Nanobody substitutions against a WGR domain-containing protein

Target, a WGR domain-containing protein from Gammaproteobacteria: MLSTWTKIEPTRNCYRFYAISLADDLFNAYVVSCAWGRIGAKKFRRKVVVFNSLEEAMTKIKYEESLRLKHQYQPA

Starting nanobody binder, numbered sequentially along its chain: QVQLVESGGGLVQAGGSLRLSCAASGSIFMIFEMGWYRQAPGKERELVAAILVDVLIKYADSVKGRFTISRDNAKNTVYLQMNSLKPEDTAVYYCNFRIMDLLSSSSEGVDYWGKGTPVTVSS

Here is the predicted structure of the unmutated complex.
Amino acid sequence: MLSTWTKIEPTRNCYRFYAISLADDLFNAYVVSCAWGRIGAKKFRRKVVVFNSLEEAMTKIKYEESLRLKHQYQPA
Amino acid sequence: QVQLVESGGGLVQAGGSLRLSCAASGSIFMIFEMGWYRQAPGKERELVAAILVDVLIKYADSVKGRFTISRDNAKNTVYLQMNSLKPEDTAVYYCNFRIMDLLSSSSEGVDYWGKGTPVTVSS
Repeated sequence: MLSTWTKIEPTRNCYRFYAISLADDLFNAYVVSCAWGRIGAKKFRRKVVVFNSLEEAMTKIKYEESLRLKHQYQPA
Repeated sequence: QVQLVESGGGLVQAGGSLRLSCAASGSIFMIFEMGWYRQAPGKERELVAAILVDVLIKYADSVKGRFTISRDNAKNTVYLQMNSLKPEDTAVYYCNFRIMDLLSSSSEGVDYWGKGTPVTVSS
């Protein structure tokens, strides 16, 4: 699962992305990975949070998506 | 591991058209950019066209209005429609995908390159 968000405001030199992914592993863990940075750059920031349930992982994802909307990101 | 497969190159007369395709296959990945670059003999590789994060499209000035980049996300495929071809468009064309490897802990996107497909535009 992949959720990608962008904020593009050329007059402010704002070219940002925020990406959220969900994966499961061999131990029934749900891994939420967030990555963000400037569009076009090779390097980006990231964080990883692990959950024991799909419900908790989805709650985290929905929270991060709501923050993107609040901060004027658009879904990509 | 990601593999890129290019197709669609060849010999064409000036004024003609070609359509390049590049399909990605392999491991789970998140694609940040899809693009086409070209390298003519004795020149540096240069950007031709790119789609960034599914929303921002860039073209080199020399191809604007003649070339169109497009994608099919269901097939992880990027296309380059090349119309009104000129001899100066003669080059090896390379596709590039910049992706995040979901199996890696790196904070750096990985550039994957195709092997190149030659395009020759004759007078």

All structures and binding effects here are computed estimates, untested by experiment.

1. Q: Binder Glu33, in CDR1, only grazes target Gly40. Would Glu33→Asn be expected to disrupt binding? A: No, predicted binding looks undisturbed. Asn33 grazes Gly40 too, which suggests that the negative charge contributes little. The starting design remains the parent sequence.

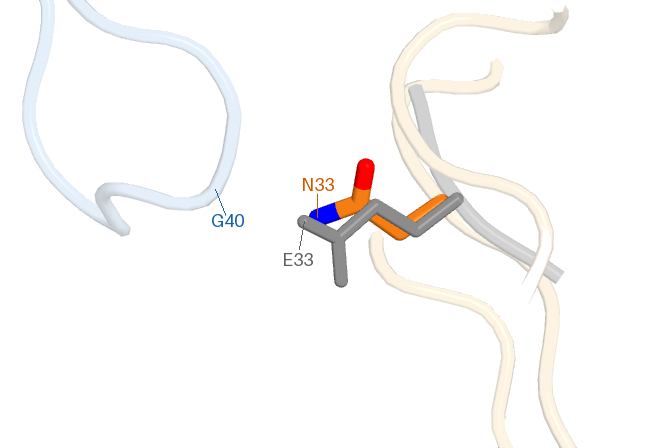
Glu33→Asn near target Gly40, with the old side chain gray, the new one orange and the target blue. The close-ups each come from a single predicted structure, whose polar contacts are dashed; some don't hold up in repeat predictions, and the text doesn't count them.

2. Q: In the binder's CDR3, Ser105 brushes target Arg46, Ser106 hydrogen-bonds to it through its backbone, and Ser107 packs against it while pairing backbones with target Phe44. Does Ser105→Ile with Ser106→Tyr and Ser107→Val represent a predicted improvement? A: No, a regression. The mutant cannot be placed reliably on the target. Larger, more hydrophobic side chains may disturb this stretch's backbone bonding.

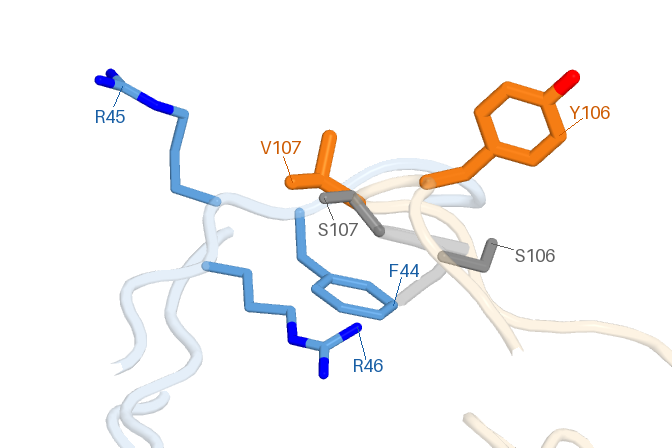
Ser107→Val and Ser106→Tyr with target Phe44, Arg45 and Arg46.

3. Q: Binder Arg98 hydrogen-bonds to the target's Gly40 backbone and lies against its Lys42. Binder Glu108 rests on target Lys42 and Lys43, and Asp111 skims Lys42. What is the predicted outcome of Arg98→His, Glu108→Gln and Asp111→Ser together? A: A reduction, with no dependable binding pose. Losing arginine's reach, or the acidic groups beside the lysines, could be responsible.

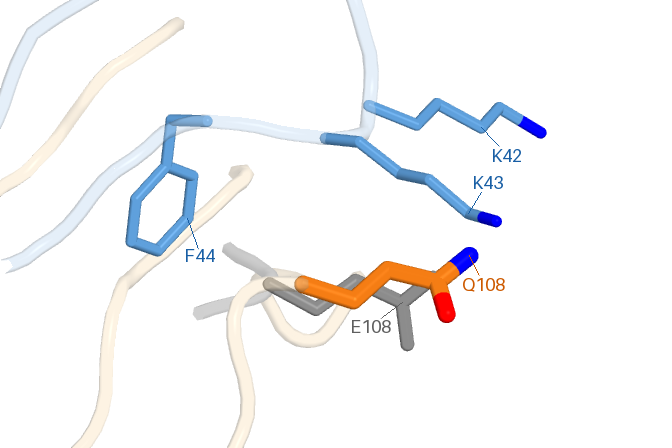
Glu108→Gln with target Lys42, Lys43 and Phe44.

4. Q: Binder Phe32 sits against target Phe17 and Phe44, and Ser106 bonds through its backbone to target Arg46. Is the Phe32→Trp, Ser106→Tyr mutant predicted to bind less or more avidly than the parent sequence? A: Much less avidly. Its placement is uncertain. Either bulky ring may crowd the interface, and their effects cannot be separated.

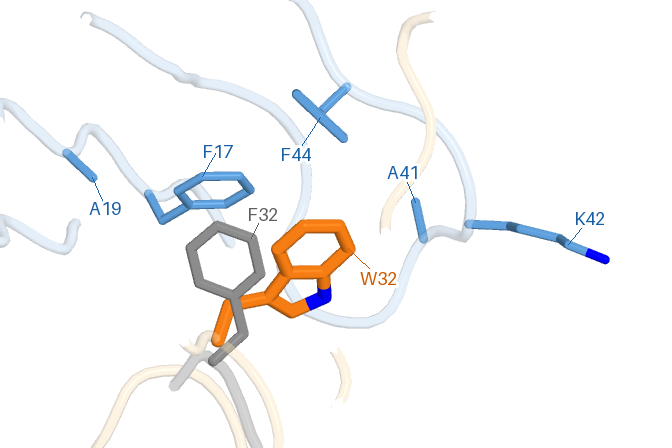
Phe32→Trp with target Phe17, Ala19 and Phe44.

5. Q: Binder Val53, in CDR2, contacts target Thr6, Phe17 and Ile39, while Ser107 pairs with the target's Phe44 backbone and leans on its Arg46. Does Val53→Ile with Ser107→Thr improve predicted binding, or is it a liability? A: It improves binding, and both substitutions enter the parent sequence. Ile53 keeps Phe17 and Ile39 but not Thr6, Thr107 preserves serine's contacts, and binder Leu102 gains target Ser21. Slightly larger side chains may fit more snugly, though neither can be credited alone.

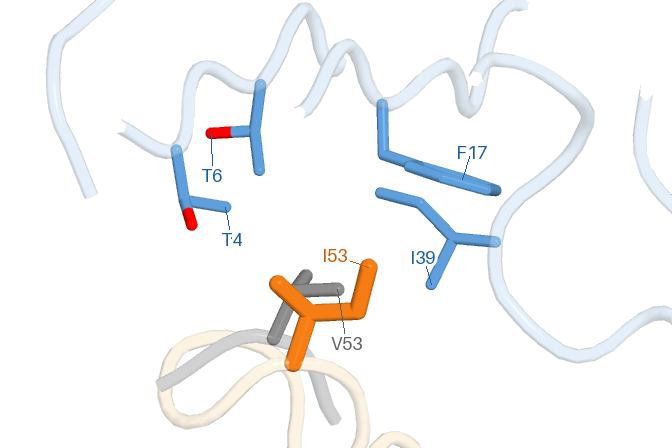
Val53→Ile with target Thr4, Thr6, Phe17 and Ile39.

6. Q: Binder Phe32 now rests on target Phe17. Where does the Phe32→Leu mutant stand against the parent sequence in predicted binding? A: Ahead, and it becomes the new parent. Leu32 reaches target Phe44 as well as Phe17. Target Arg46 gains packing from binder Met100 but loses Thr107's packing and Leu102's backbone bond. A smaller, flexible hydrophobic side chain probably settles more easily by these aromatic rings.

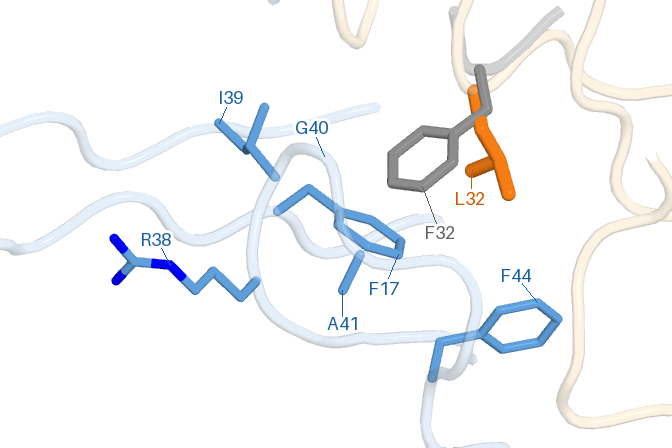
Phe32→Leu with target Phe17, Ile39 and Phe44.

7. Q: Binder Phe29 has no lasting contact with the target. Would Phe29→Tyr be expected to disrupt binding? A: Yes, predicted binding weakens. Tyr29 gains a backbone hydrogen bond to target Ser21 and packs against Ala23 and Val31, and binder Met30 adds contacts. However, binder Leu52 leaves target Ile39, and Leu56 leaves target Ile8 and Tyr15. The CDR1 gains seem to cost more valuable hydrophobic packing in CDR2.

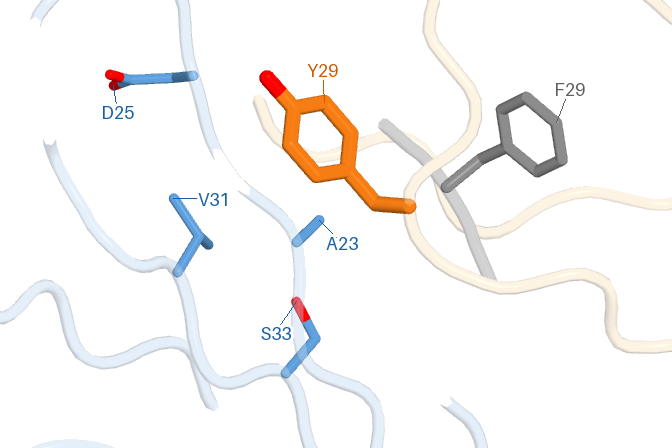
Phe29→Tyr with target Ala23, Val31 and Ser33, the old binder overlaid on the new pose.

8. Q: Binder Phe29 and Lys58 make no consistent target contact, and Leu103 just brushes target Ala23. Does Phe29→Tyr with Lys58→Ile and Leu103→Gln represent a predicted improvement? A: No, a large regression. Tyr29 again engages target Ser21, Ala23 and Val31, while Ile58 and Gln103 find no steady partner. The binder shifts, pulling its Met30, Leu32 and Leu52 off target Leu2, Phe17 and Ile39, respectively. That lost packing plausibly outweighs the new contacts.

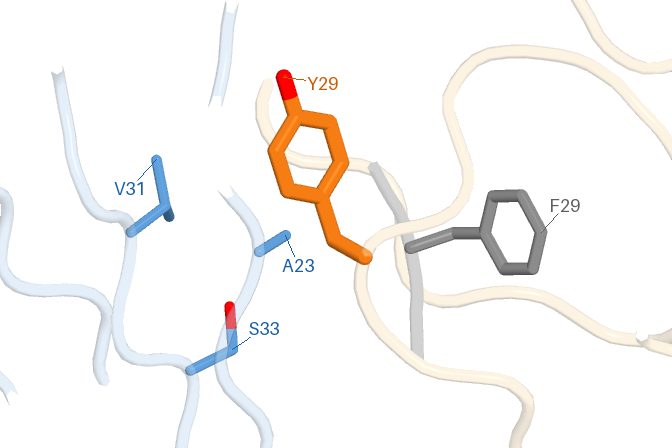
Phe29→Tyr with target Ala23, Val31 and Ser33, the old binder overlaid on the new pose.

9. Q: Binder Asp101 bonds through its backbone to target Arg46, Phe29 lacks a steady partner, and Leu103 grazes target Ala23. What is the predicted outcome of Phe29→Tyr, Asp101→Glu and Leu103→Gln together? A: A reduction. Glu101 keeps the bond, Tyr29 meets Ala23, and Gln103 is disengaged. Binder Leu32, Leu56 and Arg98 lose their packing on target Phe17, Tyr15 and Lys42, respectively, which may explain the decline.

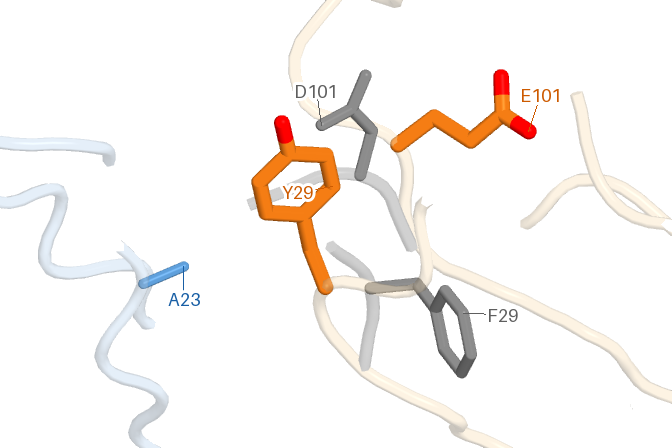
Phe29→Tyr and Asp101→Glu with target Ala23, the old binder overlaid on the new pose.

10. Q: Binder Leu102 lightly touches target Leu2, Ser21 and Arg46, and Leu103 skims target Ala23. Is the Leu102→Pro, Leu103→Gln mutant predicted to bind less or more avidly than the parent sequence? A: Less avidly. Pro102 bonds through its backbone to Arg46 and meets target Val48, while Gln103 holds nothing. The cost may lie elsewhere: binder Glu108 loses its salt bridge to target Lys42, and Leu32 and Leu56 leave target Phe17 and Ile8.

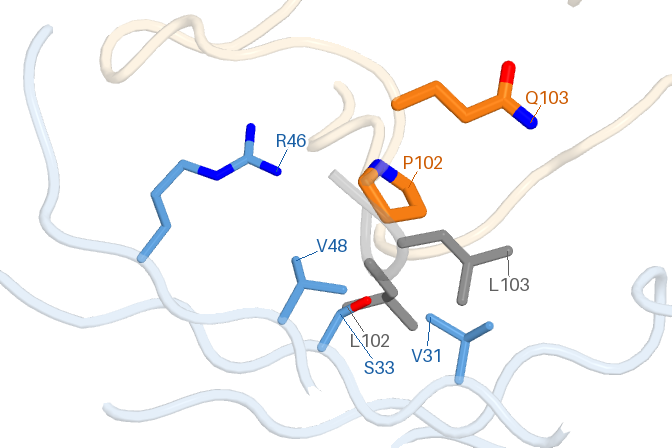
Leu102→Pro and Leu103→Gln with target Arg46 and Val48, the old binder overlaid on the new pose.

11. Q: Binder Leu103 makes only its glancing contact with target Ala23. Does Leu103→Gln alone improve predicted binding, or is it a liability? A: It is a severe liability. Gln103 has no stable contact. Although binder Leu102 gains a backbone bond to target Arg46, target Lys42 loses both Arg98's packing and Glu108's salt bridge. The effect is probably indirect, through the way CDR3 sits.

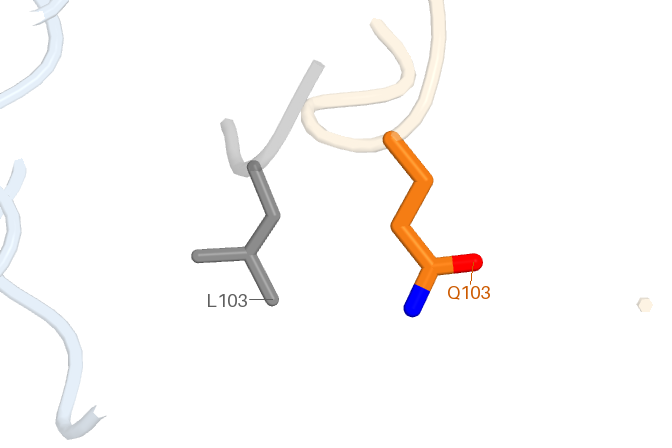
Leu103→Gln, the old binder overlaid on the new pose, with no target residue close enough to draw.

12. Q: Binder Asp101 has its backbone bond to target Arg46, and Leu103 brushes target Ala23. Where does the Asp101→Glu, Leu103→Gln mutant stand against the parent sequence in predicted binding? A: Behind. Glu101 merely grazes Arg46, Gln103 is again unengaged, and binder Phe29 gains target Ser21 and Ser33. The drop is milder than with Gln103 alone, so Glu101 may partly compensate.

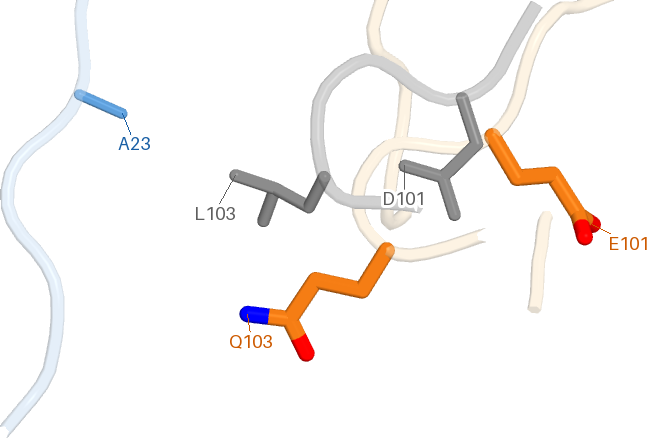
Asp101→Glu and Leu103→Gln with target Ala23.

13. Q: Binder Leu56 lies against target Ile8 and Tyr15, Leu103 grazes target Ala23, and Gly109 pairs backbones with target Lys42. Would Leu56→Ile with Leu103→Arg and Gly109→Ser be expected to disrupt binding? A: No, predicted binding is enhanced, and all three join the parent sequence. Ile56 adds target Ile39, Ser109 adds a side-chain hydrogen bond to the Lys42 backbone, and Arg103 has no steady partner. Binder Ile53 gains target Thr4 and Thr6, while Leu32 leaves target Phe17 and Phe44. Fuller CDR2 packing and the serine hydroxyl may both help, but no substitution is isolated.

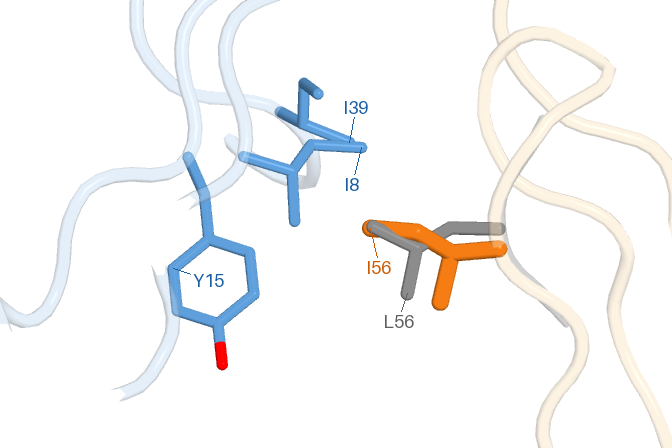
Leu56→Ile with target Ile8, Tyr15 and Ile39.

14. Q: Binder Met30 nestles against target Leu2, Thr4 and Ala19. Does Met30→Phe represent a predicted improvement? A: No, a regression. Phe30 keeps Leu2 and Ala19 but not Thr4. Binder Phe29 leaves target Ser21, and Leu102 loses packing on target Ser33 and Ala35, despite a new backbone bond to Ser33. A rigid ring may displace neighbors that flexible methionine accommodates.

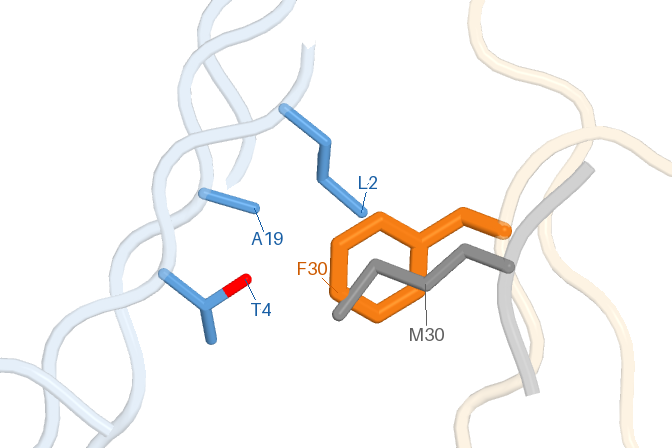
Met30→Phe with target Leu2, Thr4 and Ala19.

15. Q: Binder Leu102 now packs against target Ser33, Ala35 and Phe44, with a backbone bond to Arg46. What is the predicted outcome of Leu102→Pro? A: A large reduction. Pro102 meets target Ser21 and bonds through its backbone to Ser33 and Arg46, but leucine's packing is gone, and binder Met100 leaves target Phe17. Proline is probably too short to cover this patch, and it constrains the loop.

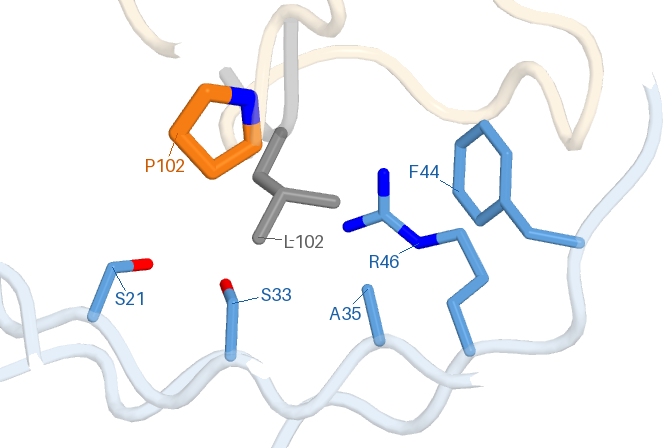
Leu102→Pro with target Ser33, Ala35, Phe44 and Arg46.

16. Q: Binder Met30 contacts target Leu2, Thr4 and Ala19, while Leu102 covers target Ser33, Ala35 and Phe44 and bonds to Arg46. Is the Met30→Phe, Leu102→Pro mutant predicted to bind less or more avidly than the parent sequence? A: Far less avidly. Phe30 retains methionine's partners here, but Pro102 keeps only a backbone bond to Ser33 and packs on target Ser21 instead. Missing leucine packing is the likely main cost, since proline alone fares similarly.

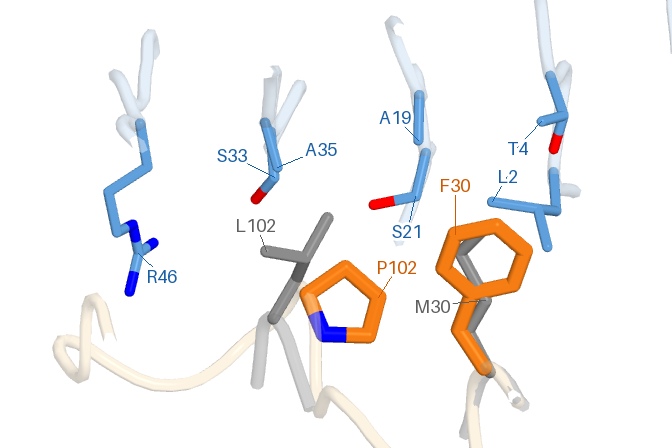
Leu102→Pro and Met30→Phe with target Leu2, Ala19, Ser21 and Ser33.

17. Q: Binder Leu52 rests on target Ile39, Ile53 on target Thr4, Thr6, Phe17 and Ile39, and Glu108 on target Lys43. Does Leu52→Ile with Ile53→Leu and Glu108→Ile improve predicted binding, or is it a liability? A: It is a major liability. Ile52 and Ile108 make only glancing contacts, Leu53 loses Thr4, and binder Ile56 leaves Ile39. Altered branching may spoil the CDR2 fit, and isoleucine offers the target's lysines no complementary charge.

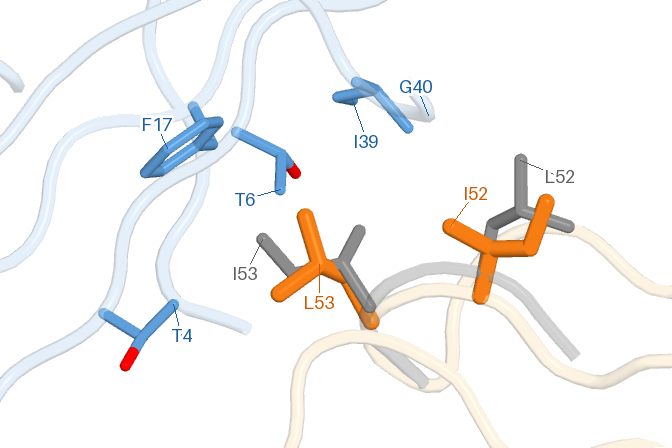
Ile53→Leu and Leu52→Ile with target Thr4, Thr6, Phe17 and Ile39.

18. Q: Binder Ser105 skims target Arg46, Thr107 leans on it and pairs backbones with target Phe44, and Glu108 lies against target Lys43. Where does the Ser105→Asp, Thr107→Tyr, Glu108→Asp mutant stand against the parent sequence in predicted binding? A: Far behind. Asp105 and Tyr107 keep the old contacts, and Asp108 even forms a salt bridge with Lys43. Binder Ser106 loses its backbone bond to Arg46 and Leu102 leaves target Ala35, but the contacts hardly explain so large a fall.

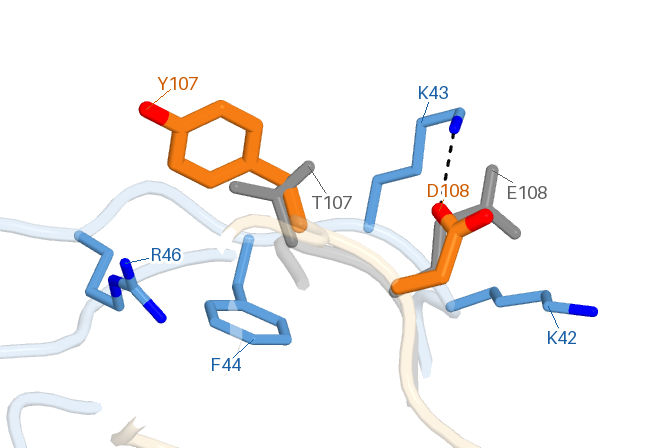
Thr107→Tyr and Glu108→Asp with target Lys42, Lys43, Phe44 and Arg46.

19. Q: Binder Ile56 contacts target Ile8, Tyr15 and Ile39, Leu102 covers target Ser33, Ala35 and Phe44, and the Leu102 and Ser104 backbones bond to target Arg46. Would Ile56→Tyr with Leu102→Gly and Ser104→Tyr be expected to disrupt binding? A: Yes, predicted binding is badly disrupted. Tyr56 loses Ile39, Gly102 only brushes Arg46, and Tyr104 trades its bond for packing on target Val31 and Val48. Removing leucine's side chain probably contributes, though the substitutions act together.

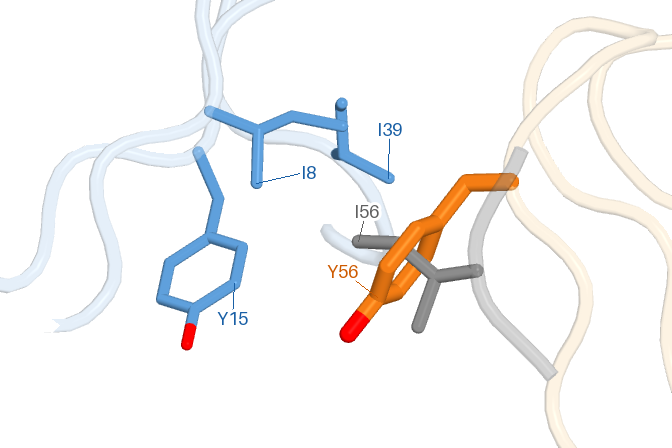
Ile56→Tyr with target Ile8, Tyr15 and Ile39.

The best design is mutant 13, which carries Phe32→Leu, Val53→Ile, Leu56→Ile, Leu103→Arg, Ser107→Thr and Gly109→Ser. It is predicted to bind far better than the starting nanobody, with moderate confidence in its modeled interface.

Final sequence: QVQLVESGGGLVQAGGSLRLSCAASGSIFMILEMGWYRQAPGKERELVAAILIDVIIKYADSVKGRFTISRDNAKNTVYLQMNSLKPEDTAVYYCNFRIMDLRSSSTESVDYWGKGTPVTVSS

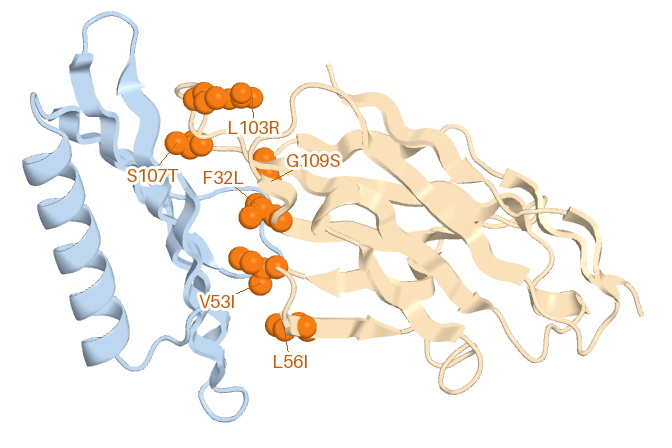
The final complex, with the target pale blue, the binder pale orange and the substituted side chains as orange spheres.

The predictions favor medium-sized, nonaromatic hydrophobic side chains across the target's strands and adjoining loop. Binder Leu52, Ile53, Val55 and Ile56 together cover target Thr4, Thr6, Ile8, Tyr15, Phe17 and Ile39. Binder Met30 suits target Leu2, Thr4 and Ala19, while Met100 and Leu102 share target Ala35 and Phe44. Leucine is preferred at binder position 32, although it has no steady contact in the final model.

Along the target's Gly40 to Arg46 stretch, the predictions favor backbone hydrogen bonding, with small polar residues at binder positions 104, 106, 107 and 109. The best design also keeps binder Arg98 reaching to target Gly40 and the acidic Glu108 beside target Lys43, though neither is tested alone.

In the binder, the predictions argue against Tyr29, Phe30, Pro102 and Gln103, and less directly against Trp32, Gly102 and bulky replacements from positions 104 to 107, which appear only in combinations. New local contacts tend not to pay when they come at the expense of established packing elsewhere.